A surface crowded with lysines and glutamates poses an awkward chemical problem. A binder must place its own charges among neighbors of both signs, and repay the cost of stripping water from each polar group it buries. The target here, a stress responsive A/B barrel domain-containing protein from Echinicola, presents such a surface to a nanobody.

Target sequence: MKTRRSFLNRLGVIGTSLFLPLSAKAAPAKDLLIHQVYFWLKDPEKDMKSFLKGCEDLIKIDSIKKAYIGKPAATARREAVDHSFHVSLTVHFRTMEDHNIYQIHETHKKFIAKHEEKWKKVQVYDTKIE

Starting nanobody sequence: DVQLVESGGGLVQAGGSLRLSCAASGFTISKYATYWGRQAPGKGREWVSGIGGRFGLTYYASSVKGRFTISRDNAKNTLYLQMNNLKPEDTALYYCATLQRDEDDEDIVYTYWGQGTQVTVSS

Modelled complex:
Amino acid sequence: MKTRRSFLNRLGVIGTSLFLPLSAKAAPAKDLLIHQVYFWLKDPEKDMKSFLKGCEDLIKIDSIKKAYIGKPAATARREAVDHSFHVSLTVHFRTMEDHNIYQIHETHKKFIAKHEEKWKKVQVYDTKIE
Amino acid sequence: DVQLVESGGGLVQAGGSLRLSCAASGFTISKYATYWGRQAPGKGREWVSGIGGRFGLTYYASSVKGRFTISRDNAKNTLYLQMNNLKPEDTALYYCATLQRDEDDEDIVYTYWGQGTQVTVSS
């Protein structure tokens, strides 16, 4: 008398296996946000070195894609060109969420607390790259 | 001594509004960065909104932007948070805080915070 062995218990193992497709195709990139800040210092001769160091620490925040710290370039004087700022900070973010992470970051809060008294004027431009 | 005292919390239905107040003493609110944080039950502290010192630049977490408005009344030395269109996930203990740089060593920053005021949003 031949007893047929059943593999029905093993079908449950096969049927419960979650097959997750692996996609090599990246999701479409989100809009790029460029956060530009121009600082005018009350006393640049006193505070420039420490302020630039603060900016260097600020741009280490992980949500930043890329950042640039600059001073006015020696381009030709023209009515539309404002060379009067002391420091520029340009920060690129992959998403609006990364900008929000940067803005609420502990390092960003400490940067403001340490350096805000040094500022005469601050101008910010937030640009969405379409 | 630096003190921060929150008030204005309570129970509110979803979609409702509350205004929180933070009375500051021991420092001038217009000279120092101040902010609102919150802590939901069983979760870590979350930064909500901040306002800078002399320039008064405002900052918002993405979860509250467009619904909450931070402001201050310098004559009353008081920080405010206007909370509109409240959601159940806004339920938390809300506290205000200030960050103050040490006068002698700018690398030292002190954080002072209040005890908080409870906000409960029912569905």

Every structure and outcome below comes from computational prediction, not from an assay. Substitutions are always in the binder, and numbering runs sequentially along each chain, not by an antibody scheme. The starting nanobody is the first running best, and substitutions carry forward only where stated.

## Positions 52, 56 and 101

True or false: changing glycine 52 to serine, glycine 56 to alanine and arginine 101 to histidine would boost affinity. True: predicted affinity rises sharply, and all three carry forward.

In CDR2, Ser52 hydrogen-bonds to target Glu116, which glycine only grazes, while position 56 remains a marginal contact. In CDR3, His101 gives up arginine's salt bridge to target Glu117 and its hold on target Lys114. The pose shifts, and binder Arg54 gains a hydrogen bond to the backbone of target Trp119. The new bonds plausibly outweigh the losses, though no substitution can take sole credit.

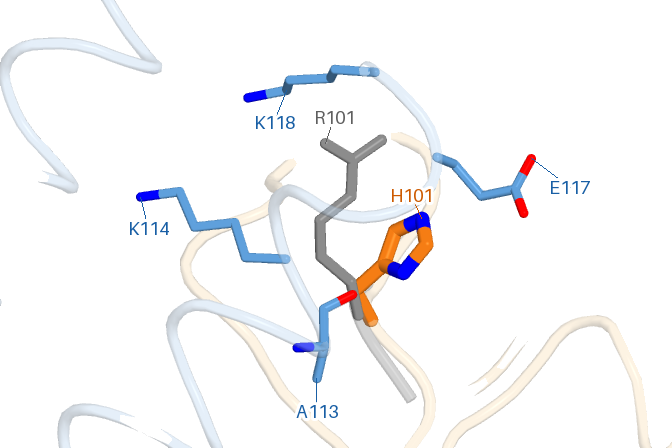
Arginine 101 (gray) to histidine (orange), with target Ala113, Lys114, Glu117 and Lys118 in blue. Each close-up shows one of several predicted models, with close polar atoms joined by dashes; the text counts only contacts that most of the models share.

## Position 111

Does the threonine 111 to methionine variant retain less affinity than the running best? No, it is predicted to hold more, and it becomes the running best.

Neither side chain at this CDR3 position keeps contact with the target, so the effect is probably indirect. Binder Tyr35 now rests against target Lys109 and binder Phe55 against target Val122, while binder Trp47 trades packing on target Ile104 for a hydrogen bond to target Glu106.

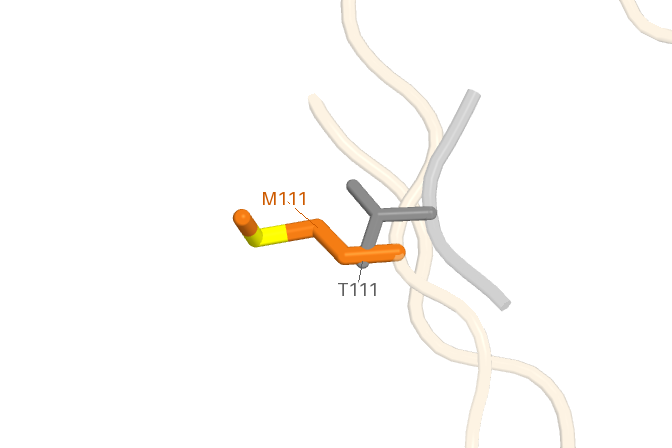
Threonine 111 to methionine, with no target residue near enough to draw.

## Positions 53 and 55

If the running best acquires glycine 53 to asparagine and phenylalanine 55 to leucine, which way does binding move? Steeply downward, the prediction says.

In the running best, both CDR2 residues bond through their backbones to target Glu116, and the ring lies against target Glu116, Trp119, Lys121 and Val122. The variant cannot be placed reliably. Leucine may cover that patch poorly, or asparagine may strain the loop.

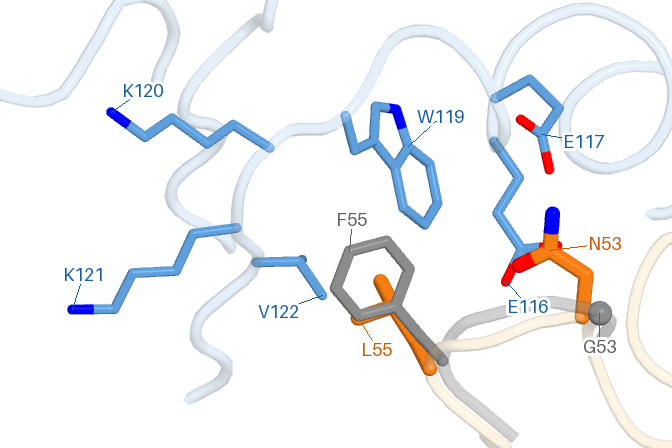
Glycine 53 to asparagine and phenylalanine 55 to leucine, overlaid on the earlier pose near target Glu116, Trp119 and Val122.

## Positions 107 and 111

Would a variant with aspartate 107 to glycine and methionine 111 to glutamate be preferred for engaging the target? No, the running best is predicted to bind better.

Gly107 forfeits a CDR3 salt bridge to target Lys114. Binder Glu111 makes no lasting contact, but the three contacts that accompany methionine's arrival disappear. Either loss could matter.

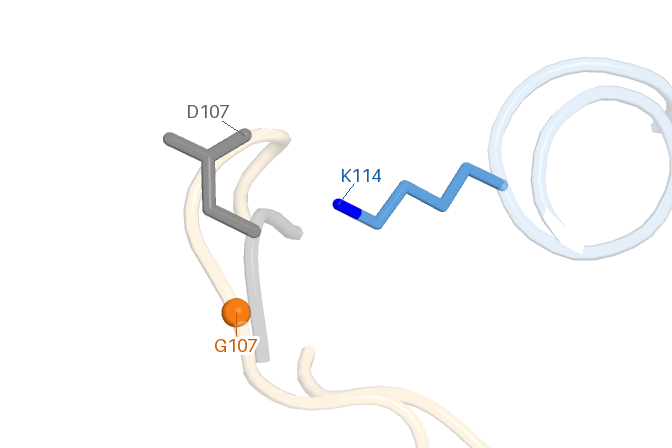
Aspartate 107 to glycine beside target Lys114.

## Positions 31, 52 and 99

In which direction do lysine 31 to tyrosine, serine 52 to asparagine and leucine 99 to glutamine shift affinity? Downward: predicted affinity drops greatly.

The original residues meet target Glu117, Glu116 and Lys109, respectively. With no trustworthy pose for the variant, the cause is uncertain. Asparagine may be too large for serine's niche, and polar glutamine may suit lysine's hydrocarbon stem less than leucine does.

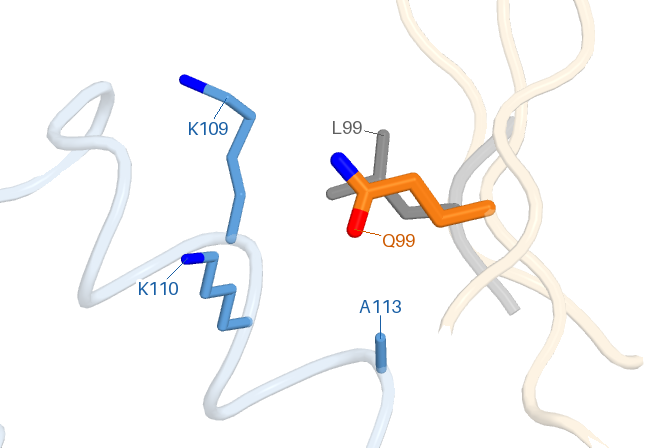
Leucine 99 to glutamine, overlaid on the earlier pose near target Lys109, Lys110 and Ala113.

## Positions 52, 54 and 106

How does a variant with serine 52 to glycine, arginine 54 to histidine and glutamate 106 to aspartate compare with the running best? Its computed affinity falls far short.

No dependable pose emerges. Glycine removes the hydroxyl that bonds to target Glu116. The other two side chains shorten, which may cost position 54 its bond to target Trp119, and position 106 its links to target Ser50 and Lys118.

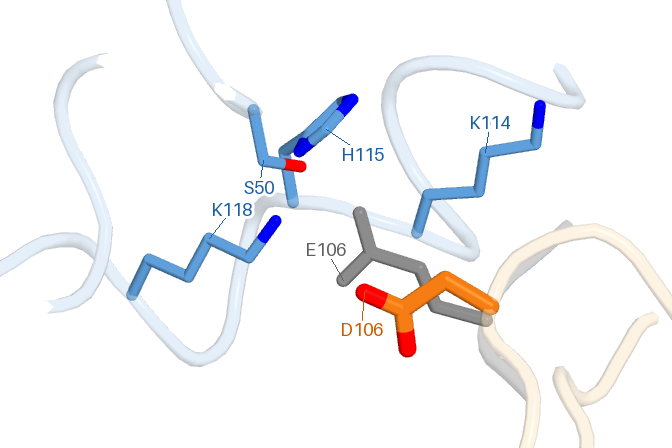
Glutamate 106 to aspartate, overlaid on the earlier pose near target Ser50 and Lys118.

## Positions 52, 54 and 57

True or false: serine 52 to aspartate, arginine 54 to phenylalanine and leucine 57 to isoleucine would raise affinity. False: modelled affinity plunges.

The variant's placement is unresolved. Aspartate would bring a negative charge toward target Glu116, where serine donates a hydrogen bond, so repulsion is plausible. The other substitutions may disturb two contacts with target Trp119: arginine's hydrogen bond and leucine's packing.

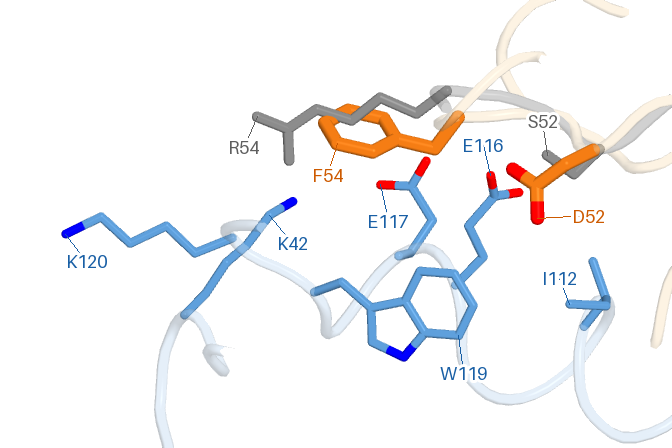
Serine 52 to aspartate and arginine 54 to phenylalanine, overlaid on the earlier pose near target Glu116 and Trp119.

## Position 31

Does the lysine 31 to histidine variant retain less affinity than the running best? Yes, it is predicted to retain less.

Lys31 in CDR1 lies against target Glu117, which histidine scarcely reaches. Framework hydrogen bonds to target Asn100 and Glu106 also vanish. A long, positive side chain probably suits this acidic neighbor better than a short, mostly neutral ring.

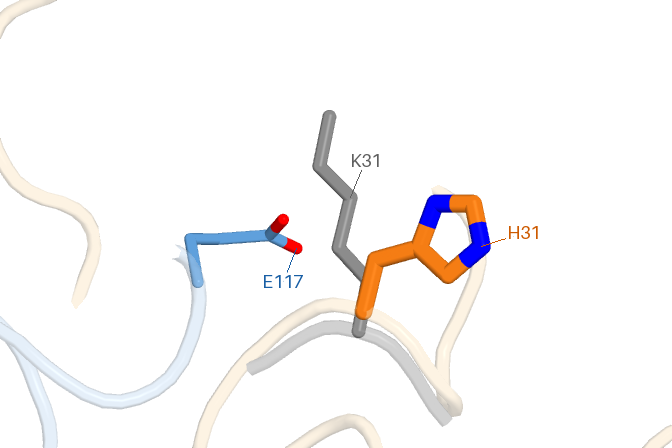
Lysine 31 to histidine beside target Glu117.

## Positions 55, 59 and 101

Suppose the running best takes on phenylalanine 55 to arginine, tyrosine 59 to histidine and histidine 101 to phenylalanine: where does binding go? Far downward, by prediction.

All three original residues provide packing: Phe55 around target Trp119, Tyr59 on target Gln103 and His108, and His101 on target Lys114. Burying a charge in place of Phe55 could be costly, but without a credible pose the causes cannot be separated.

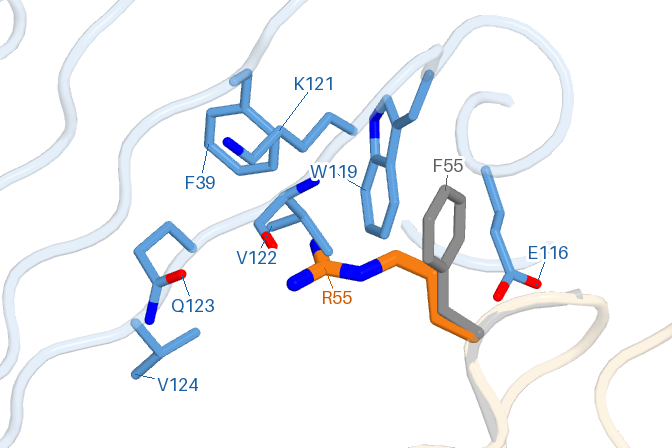
Phenylalanine 55 to arginine, overlaid on the earlier pose near target Trp119, Lys121 and Val122.

## Positions 101, 103 and 107

Would histidine 101 to arginine, glutamate 103 to proline and aspartate 107 to glycine give a preferable binder? No, the running best is expected to bind far better.

This variant also lacks a convincing pose. Glycine removes the charge that pairs with target Lys114, the residue that binder His101 leans on. Binder Glu103 has no stable target partner, but a proline and a glycine together may reshape CDR3.

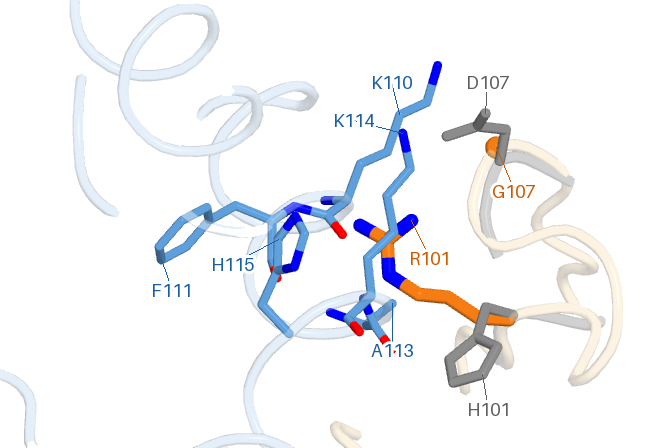
Histidine 101 to arginine and aspartate 107 to glycine, overlaid on the earlier pose near target Ala113 and Lys114.

## Position 54

Which way does arginine 54 to tyrosine shift affinity? Downward, with a large predicted drop.

Tyrosine keeps the backbone hydrogen bond to target Glu116, packs against target Glu116 and Glu117, and removes a like charge near target Lys42. However, it loses the bond to the backbone of target Trp119. That bond, or a positive charge near the glutamates, seems worth more than the added packing.

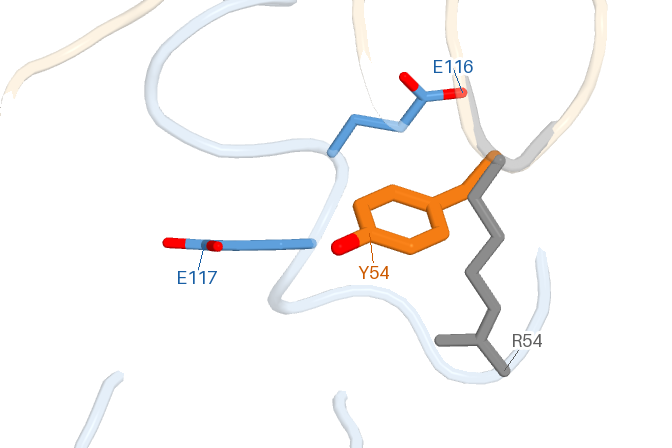
Arginine 54 to tyrosine near target Glu116 and Glu117, with the old binder overlaid on the new pose.

## Position 35

How does the tyrosine 35 to glutamate variant compare with the running best? It falls far below it in predicted affinity.

This CDR1 residue exchanges packing on target Lys109 for a salt bridge to target Arg10, and binder Phe55 loses touch with target Val122. An ion pair must pay for shedding water, and apparently cannot replace the ring here.

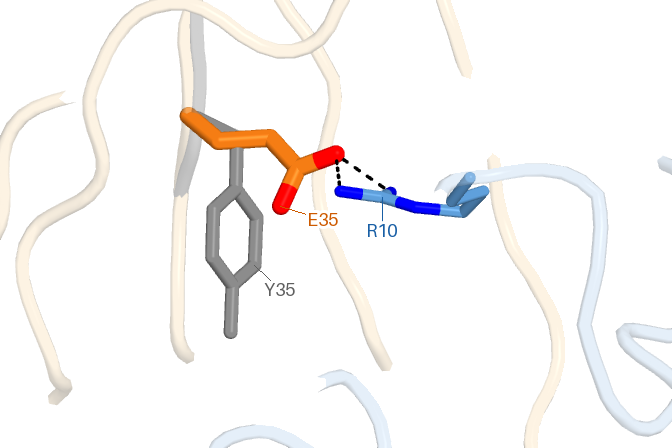
Tyrosine 35 to glutamate near target Arg10, with the old binder overlaid on the new pose.

## Positions 54 and 101

True or false: arginine 54 to lysine with histidine 101 to arginine would boost affinity. True: computed affinity goes up, and both carry forward.

Lys54 preserves arginine's hydrogen bonds and adds packing on target Glu116, though it remains near target Lys42. Arg101 still lies against target Lys114 and regains its salt bridge to target Glu117. Together these gains appear to outweigh its proximity to positive target Lys118 and the loss of binder Asp107's salt bridge.

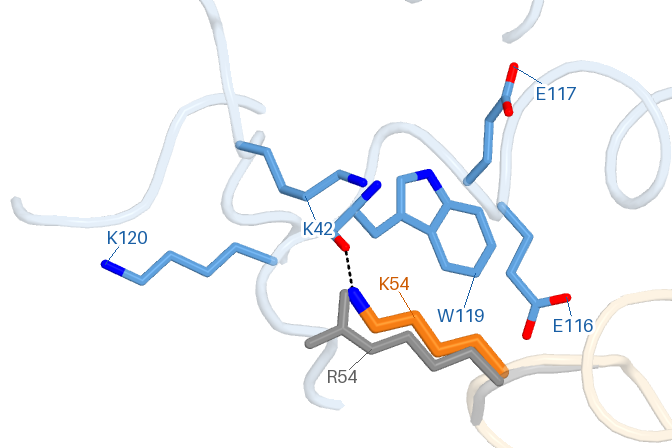
Arginine 54 to lysine near target Lys42, Glu116 and Trp119.

## Position 101

Does the arginine 101 to tyrosine variant retain less affinity than the running best? Yes, far less in the prediction.

Tyrosine packs against target Ala113 and Lys114 but cannot form the salt bridge to target Glu117. The pose shifts, and binder Phe55 loses target Lys120, Lys121 and Val122. The damage thus seems to spread from CDR3 to CDR2.

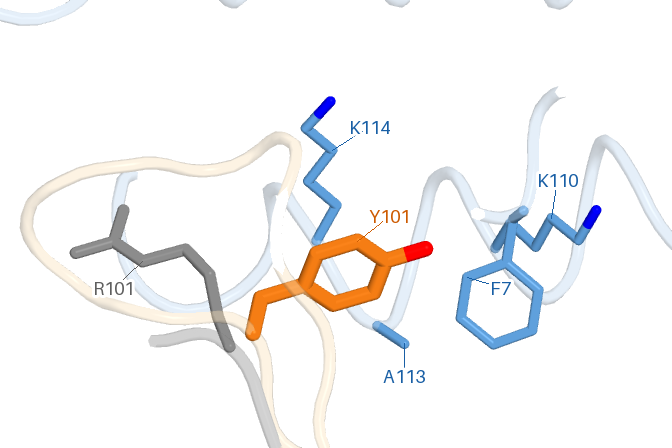
Arginine 101 to tyrosine near target Ala113 and Lys114, with the old binder overlaid on the new pose.

## Position 55

If the running best acquires phenylalanine 55 to valine, which way does binding move? Sharply downward, as modelled.

Valine still touches target Trp119 and Val122, but the binder shifts and this position loses target Glu116, Lys120 and Lys121. Binder Lys54 also loses its bond to target Trp119. This lone substitution suggests that the broad ring seats the whole loop.

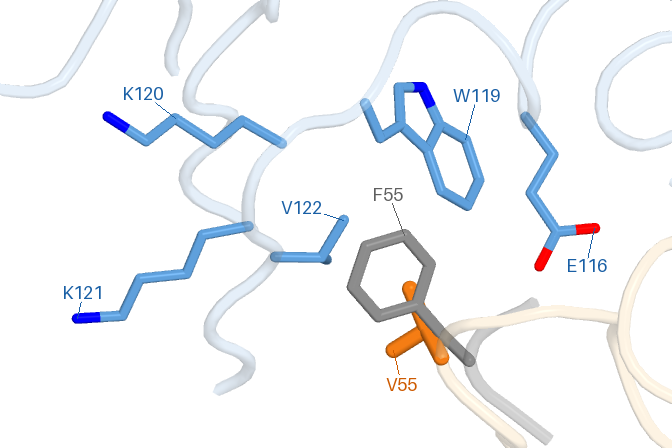
Phenylalanine 55 to valine near target Glu116, Trp119, Lys120, Lys121 and Val122.

## Positions 35, 58 and 99

Would a variant with tyrosine 35 to valine, threonine 58 to asparagine and leucine 99 to isoleucine be preferred? No, predicted binding strongly favors the running best.

Val35 and Ile99 both keep contact with target Lys109, and Ile99 adds target Ala113. Position 58 loses only a glancing touch on target Gln103. With gains and losses elsewhere, the contacts do not explain so large a drop.

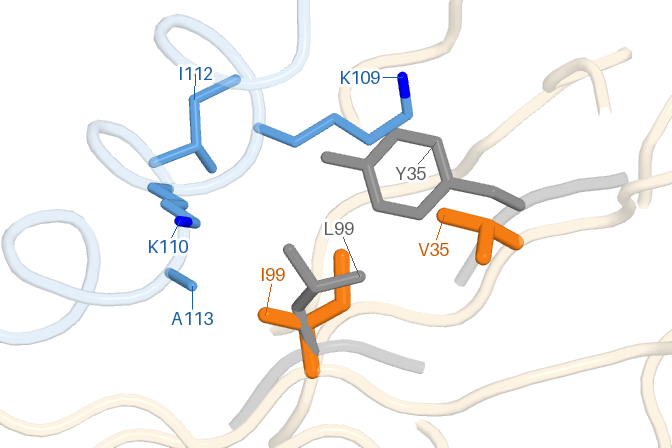
Tyrosine 35 to valine and leucine 99 to isoleucine near target Lys109 and Ala113.

## Positions 52 and 106

In which direction do serine 52 to glycine and glutamate 106 to aspartate shift affinity? Downward: it is expected to drop.

Gly52 loses the hydrogen bond to target Glu116. Asp106 keeps its charge but loses both the hydrogen bond to target Ser50 and the salt bridge to target Lys118, presumably because it is one carbon shorter. Either substitution could account for the decline.

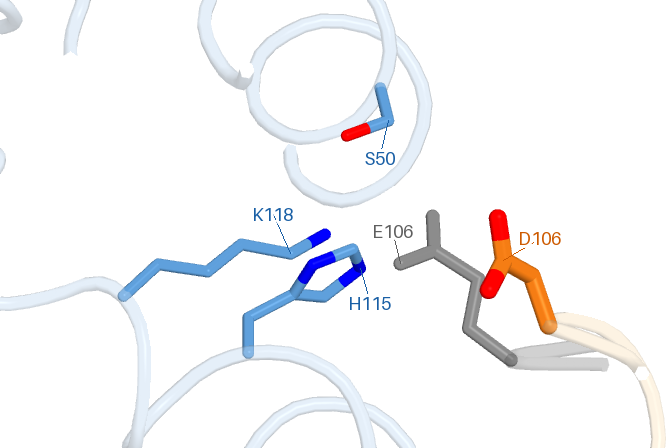
Glutamate 106 to aspartate near target Ser50, His115 and Lys118.

## What the predictions favor

The overall best carries glycine 52 to serine, arginine 54 to lysine, glycine 56 to alanine and threonine 111 to methionine, with arginine back at 101. Its interface is confidently modelled, and it is predicted to bind far better than the start.

Its sequence: DVQLVESGGGLVQAGGSLRLSCAASGFTISKYATYWGRQAPGKGREWVSGISGKFALTYYASSVKGRFTISRDNAKNTLYLQMNNLKPEDTALYYCATLQRDEDDEDIVYMYWGQGTQVTVSS

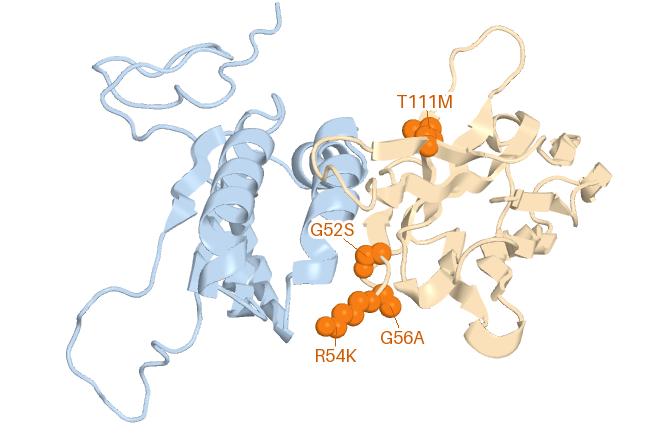
The whole complex, with the target pale blue, the binder pale orange and side chains that differ from the start as orange spheres.

The predictions favor a CDR2 that surrounds target Glu116 with hydrogen bonds. That means a small donor at 52, lysine or arginine at 54 to reach the backbone of target Trp119, and phenylalanine at 55 to cover target Trp119 through Val122. Around this core they favor long, complementary charges: binder Lys31 and Arg101 by target Glu117, and binder Glu106 by target Lys118. Binder Tyr35, Trp47 and Leu99 supply packing around target Lys109, and methionine at 111 appears to help indirectly.

They disfavor shrinking Phe55, placing tyrosine at 54 or 101, and putting glutamate at 35. Less certainly, because these substitutions come only in combination, they also disfavor replacing Ser52 or shortening binder Glu106.